Mutating a minibinder against an N-acetyltransferase domain

The target, an N-acetyltransferase domain-containing protein from Bacillota: MNHHKLIITQYNAKYAEQTVDMWRDSKEQAIGQKEIHSFENHVYFLNHILPEQFQIDLALIDEKVVGMIVYNEMEISQLYIHIDYQGIGIGHSLLDKVKAQSSGRLTLYTFEVNENAQRFYEKHGFEIIGRGHENEENLPDIQYEWISKKML

The starting minibinder, 94 residues long: GMSLEERIEQFEYELLRVKFEKISDKEYFEEKLEELKEIAEEEDAPEELRKKIEDVETQLMFALVFKAPRLLGDISEEELERKRRKMRGNYFRF

Backbone model:
Amino acid sequence: MNHHKLIITQYNAKYAEQTVDMWRDSKEQAIGQKEIHSFENHVYFLNHILPEQFQIDLALIDEKVVGMIVYNEMEISQLYIHIDYQGIGIGHSLLDKVKAQSSGRLTLYTFEVNENAQRFYEKHGFEIIGRGHENEENLPDIQYEWISKKML
Amino acid sequence: GMSLEERIEQFEYELLRVKFEKISDKEYFEEKLEELKEIAEEEDAPEELRKKIEDVETQLMFALVFKAPRLLGDISEEELERKRRKMRGNYFRF
């Protein structure tokens, strides 16, 4: 990966199929379940539903989608990193941008089975504030909170 | 007339363009969805088309919940947020 530059940019629908492919692959890796919704409905959700409440940013390397974050000033709805690009700082780069644009407080959920995500969020200043299982997968999840030091 | 597949495509096209200003907008799509299901049964539609009908039913629910929740009746803000969170999925965090 020498000399290839990571670019963080606003989502554009021309990347929809790559983004959903990465999303579905990364989800299966993390929780061991196939996606419930069709590929077409996943694209519909990404293009027409998520933007109603959230901003969507991509991480690109040579026009390849290697990460996505879905967020607003108060929460992170989704964070995905391409399976072959995990562990090299892409998630940190996406998260830093979101923290800078936040209200100073961010919440999110992750699955208990996804221990790597838990370590990632805790390393980056998130703390557990709740647990549940209200999700389509019917799996235990954890709610995390991050509070900016500027608000202290 | 229009084939079942063409009717499904028209449903998708109209759903993307609707403003959902009043209950009759919701009722229009509910009636059209029922018509798609009836045609699929009458024609013994192949599984591919039956799945597309299920897909557009899901799209309608997403649109109502996220774009026009006031048309869902008397739903509390807490219950709406629970429904939206569940439908967005907490699929994975990285």

The site includes a helical face of the target (N41, Y44, F45, H48, I49), strands bearing Q78, Y80 and Y109, and a loop around E134. The binder meets it with helices 1, 3 and 4 and a C-terminal tail. All structures and binding effects here, however plausible, are computed rather than measured. Each trial mutates the binder, working from the best design so far.

Binder D55, on helix 3, hydrogen-bonds to target S38 and N41 but lies near the like charge of E40. What does D55→N do? The predicted effect is neutral, and D55 stays. Asparagine keeps both bonds and removes the charge conflict, which suggests that this repulsion costs little.

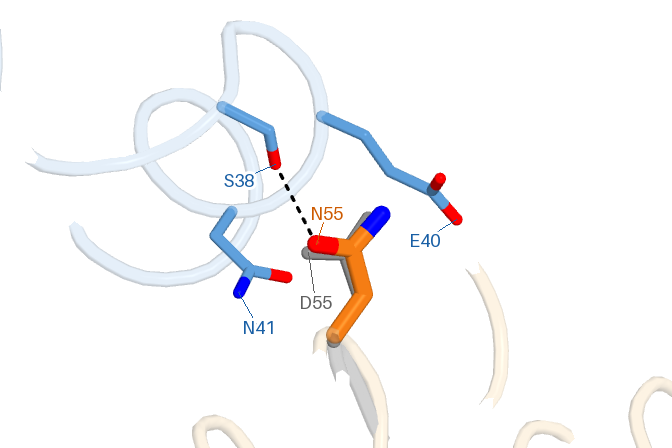
D55→N, with the old side chain in gray, the new one in orange, and target S38, E40 and N41 in blue. In every panel, a dashed line is a polar contact in that particular model; the text goes by what most predictions agree on, which may be fewer bonds.

At the tip of the binder's tail, F94 rests against target I81 and F120. How does F94→L fare? The prediction hardly moves, so the mutation is set aside. Leucine loses target I81 but still reaches F120, so an aromatic ring seems unnecessary here.

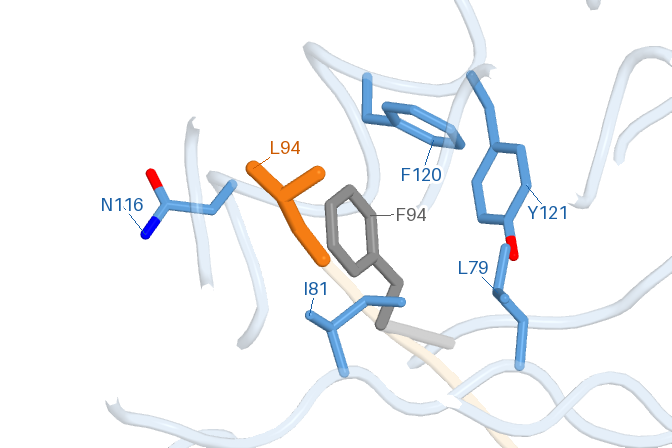
F94→L among target L79, I81, N116, F120 and Y121.

Also in the tail, N90 contacts target Y109, and Y91 contacts target K27. What follows from N90→H + Y91→W? The pair is predicted to be neutral and is not kept. Both contacts survive and the larger tryptophan adds target F111, but the extra packing apparently brings no net benefit.

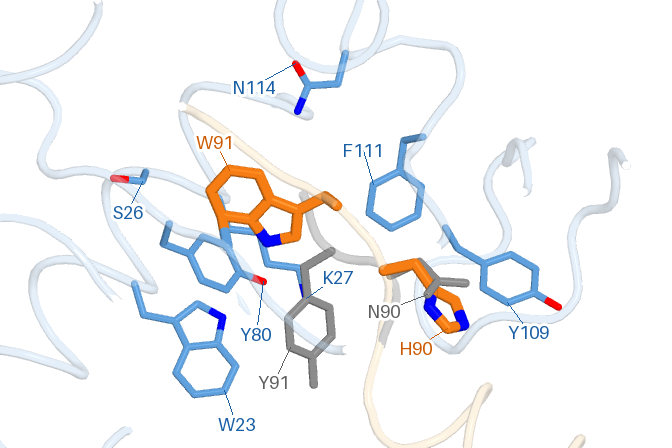
N90→H + Y91→W near target K27, Y109 and F111, with the old binder superimposed on the new pose.

Binder R82, on helix 4, lies against target E134. What happens when R82→E reverses its charge? The predicted effect is negligible, and the starting design stands. Glutamate only grazes E134, while binder K86 picks up that contact and a backbone hydrogen bond with target E136, perhaps compensating.

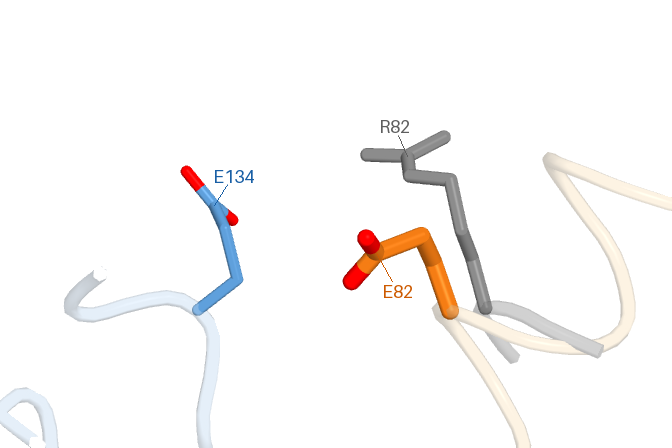
R82→E beside target E134.

On helix 3, binder F62 sits against target Y44, F45 and I49, and binder K67 against target E52. What comes of F62→R + K67→R? The predicted effect is strongly negative, and both are discarded. The binder can no longer be placed reliably, so its new contacts are unknown. Putting a charge on a hydrophobic patch is a plausible cause, though the trial does not separate the mutations.

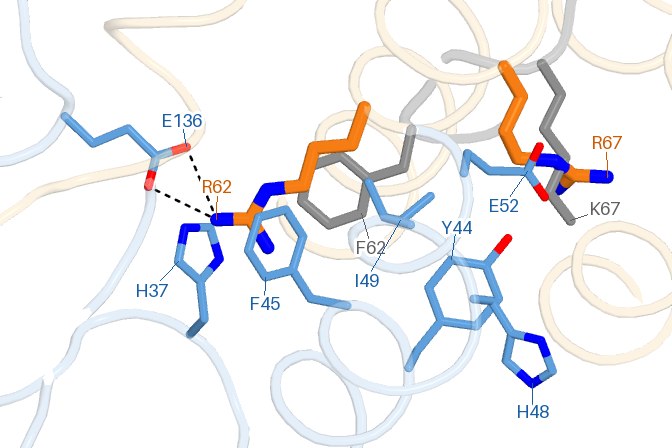
F62→R + K67→R with target Y44, F45, I49 and E52.

The tail's R93 contacts target Y121, and its backbone hydrogen-bonds to target N114. What is the result of R93→G? The predicted effect is positive, making this the best design so far. Glycine only brushes target L79, Y80 and N114, but binder Y91 now meets target Q78, binder F92 meets target Y109, and binder K86 gains a backbone bond with target E136. Removing a long, charged side chain may let the tail settle better.

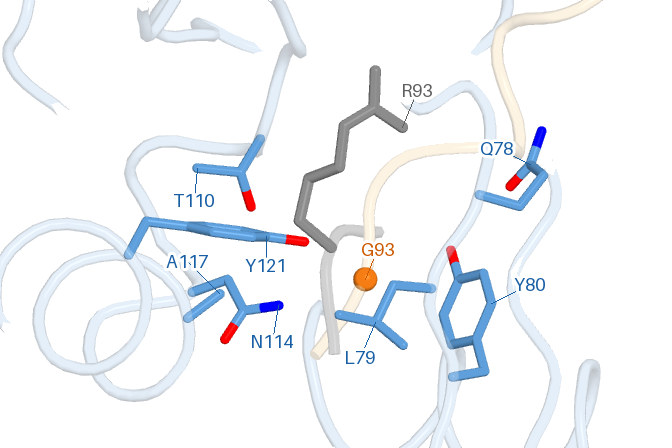
R93→G amid target L79, Y80, N114 and Y121.

In this new design, binder R82 forms a salt bridge with target E134. Does R82→A change anything? Its predicted effect is neutral, so R82 remains. Alanine makes no lasting contact with the target. Together with the earlier charge reversal, this suggests that position 82 contributes little.

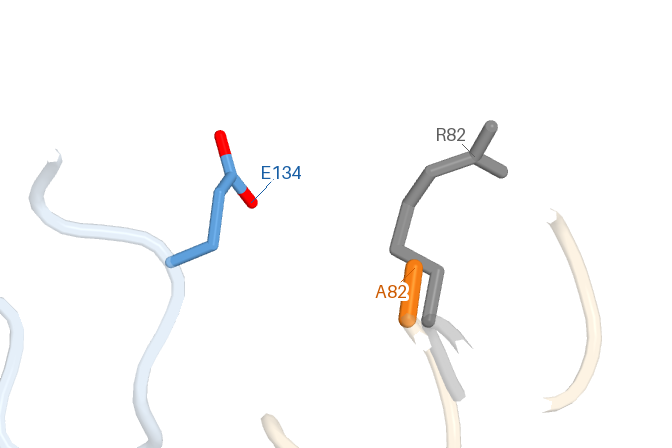
R82→A next to target E134.

Binder F62 now touches target H37, Y44, F45 and I49. Where does F62→W lead? The effect is predicted to be positive, and W62 joins G93 in the best design so far. Tryptophan retains those partners and adds target N41, probably because its broader ring covers this largely hydrophobic surface more fully. Binder D55 also no longer sits close to target E40.

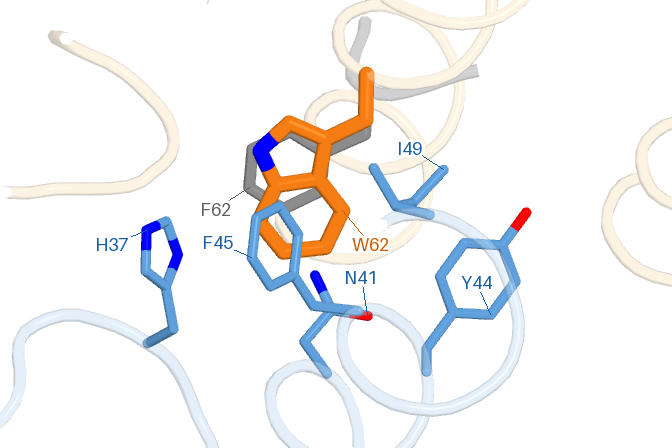
F62→W against target H37, N41, Y44, F45 and I49.

Binder L16, on helix 1, leans on target Y44 and H48, while binder K67 meets target E52. What about L16→Q + K67→R? This pair has a negative predicted effect and is dropped. Glutamine keeps H48 but loses Y44, and arginine still meets E52. Elsewhere, hydrogen bonds from binder R88 to target S77 and binder N90 to target D141 disappear. Lost hydrophobic packing may be responsible, but K67→R, present in both negative trials so far, cannot be cleared.

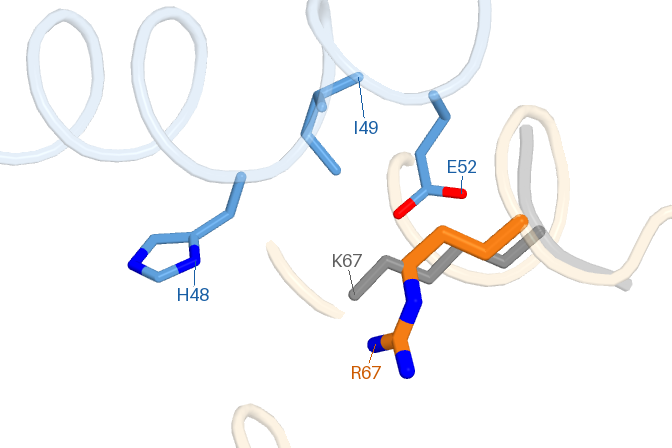
K67→R near target H48, I49 and E52.

In the current tail, F92 hydrogen-bonds through its backbone to target Y80. How does the design respond to F92→W? The predicted effect is neutral, and F92 is retained. Tryptophan makes only glancing contacts, including target L79, Y80 and N114, so its extra bulk seems to find no snug place.

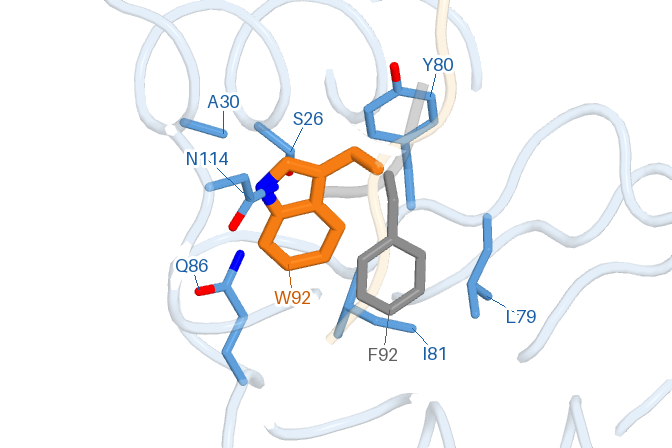
F92→W with target L79, Y80, I81 and N114.

Binder L15, on helix 1, skims target Y44. Binder N90 now lies among target Y109, F111, N135 and D141, hydrogen-bonding to D141. What does L15→A + N90→R bring? The predicted effect is negative, and neither is kept. Alanine has no stable contact. Arginine keeps Y109, forms a salt bridge with D141 and bonds to the backbone of target E134, but loses F111 and N135. The new polar contacts may not repay the lost packing, although either mutation could be to blame.

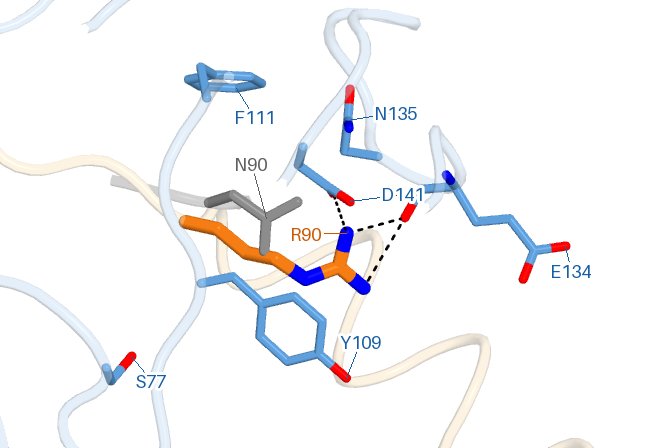
N90→R among target Y109, F111, E134, N135 and D141.

Binder Q59 hydrogen-bonds to target N41 and rests on Y44, while binder W62 covers target H37, N41, Y44, F45 and I49. How does Q59→N + W62→Y turn out? A large negative effect is predicted, so Q59 and W62 stay. Asparagine keeps the same partners, and tyrosine hydrogen-bonds to H37 but loses N41. Two smaller side chains may fit this face less closely, though such modest contact changes do not explain the size of the drop.

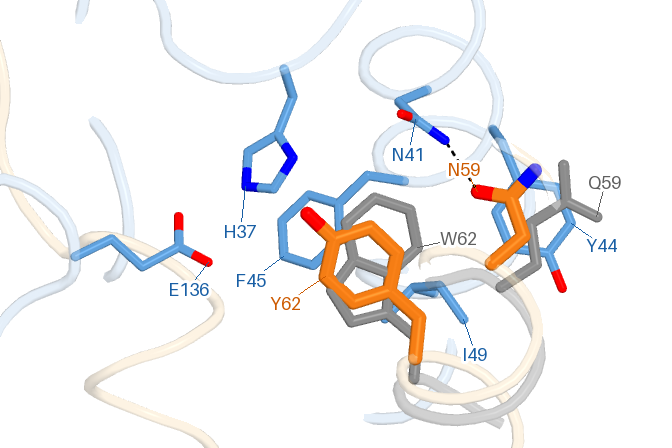
Q59→N + W62→Y facing target H37, N41, Y44, F45 and I49.

Binder G93 shares a backbone hydrogen bond with target L79, and binder F94 touches target I81 and F120. What is the effect of G93→L + F94→Y? It is predicted to be neutral, and the pair is left behind. Leucine makes only light contacts, while tyrosine shifts to target N116. Since leucine is tolerated here, the earlier gain at 93 may owe more to losing arginine than to gaining glycine.

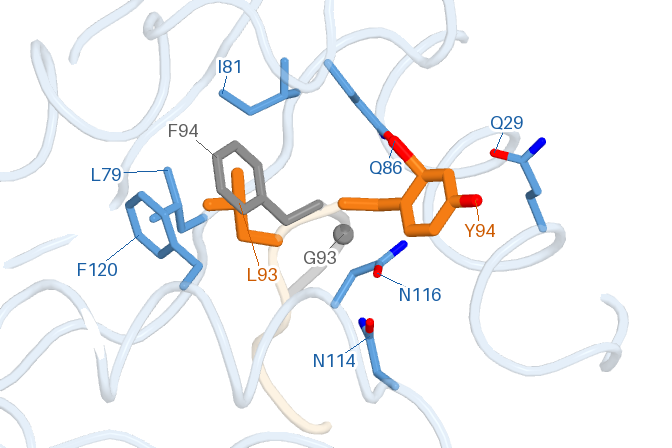
G93→L + F94→Y near target L79, I81, N114, N116 and F120.

Binder E12, on helix 1, has no persistent target contact. Binder R88, on helix 4, lies against target F45 and F54, with a salt bridge to E75, a hydrogen bond to S77 and a backbone bond to Q78. What happens with E12→K + R88→L? The predicted effect is positive, and both enter the best design so far. Lysine forms a salt bridge with target E40. Leucine gives up the E75 and S77 bonds but keeps F45, F54 and Q78. The new charge pair, a nonpolar side chain better suited to the aromatic rings, or both could account for the gain.

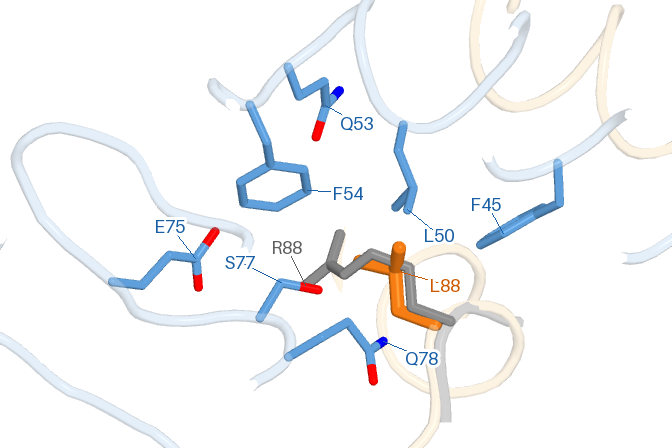
R88→L with target F45, F54, E75, S77 and Q78.

Binder F92 now only skirts the target, around L79, Y80 and Y121, and binder F94 contacts target N116 and F120. What does F92→V + F94→Q do? The predicted effect is essentially nil, and the pair is not adopted. Valine keeps the same faint contacts, and glutamine moves to hydrogen-bond with target Q86. The end of the tail appears able to adopt several comparable arrangements.

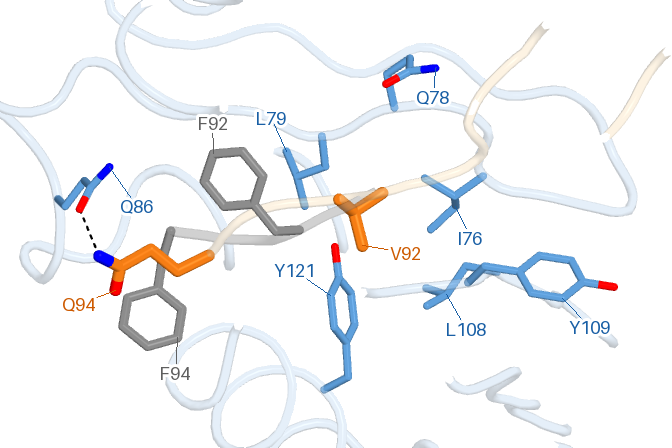
F92→V + F94→Q around target L79, Q86, Y109 and Y121.

Binder K86, on helix 4, touches target N135. How does K86→I compare? With a neutral predicted effect, it is not carried forward. Isoleucine contacts target E134 as well as N135, and binder R85 gains a salt bridge with E134. As at position 82, changing contacts with this loop seems to matter little.

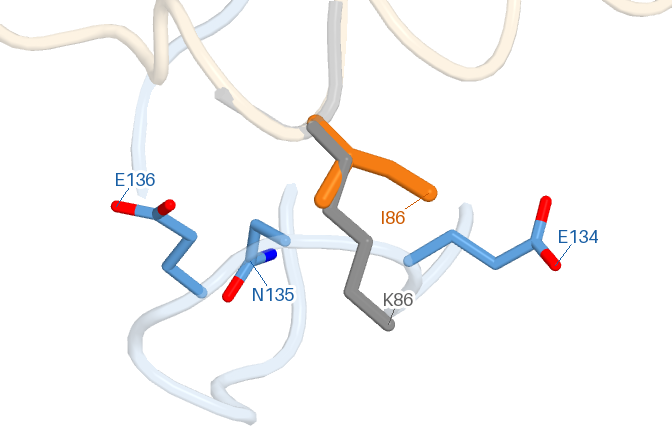
K86→I alongside target E134, N135 and E136.

The best design overall, predicted to be far better than the start, carries E12→K + F62→W + R88→L + R93→G: GMSLEERIEQFKYELLRVKFEKISDKEYFEEKLEELKEIAEEEDAPEELRKKIEDVETQLMWALVFKAPRLLGDISEEELERKRRKMLGNYFGF

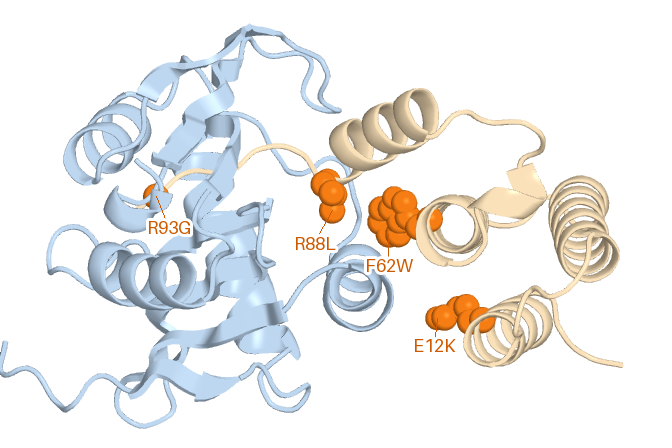
The final complex, with the target in pale blue, the binder in pale orange, and side chains that differ from the start as orange spheres.

The predictions favor a binder that covers the target's hydrophobic face around Y44, F45 and I49. The clearest preference is for a large aromatic side chain at binder position 62, with tryptophan ahead of phenylalanine. Around it, the favored design has nonpolar L16 against target Y44 and H48, F66 (never varied) against target I49, and Q59 hydrogen-bonding to target N41. A positive charge at 12, facing target E40, and leucine at 88, against target F45 and F54, are favored as a pair. In the tail, glycine is preferred to arginine at 93, while positions 55, 82, 86, 91, 92 and 94 tolerate the substitutions tried.

The predictions disfavor arginine at 62 or glutamine at 16 when combined with arginine at 67, smaller side chains at 59 and 62 together, and alanine at 15 with arginine at 90. These are warnings about pairs, but each pair shrinks a side chain touching target Y44 or makes it more polar, which points to that packing as the feature to preserve.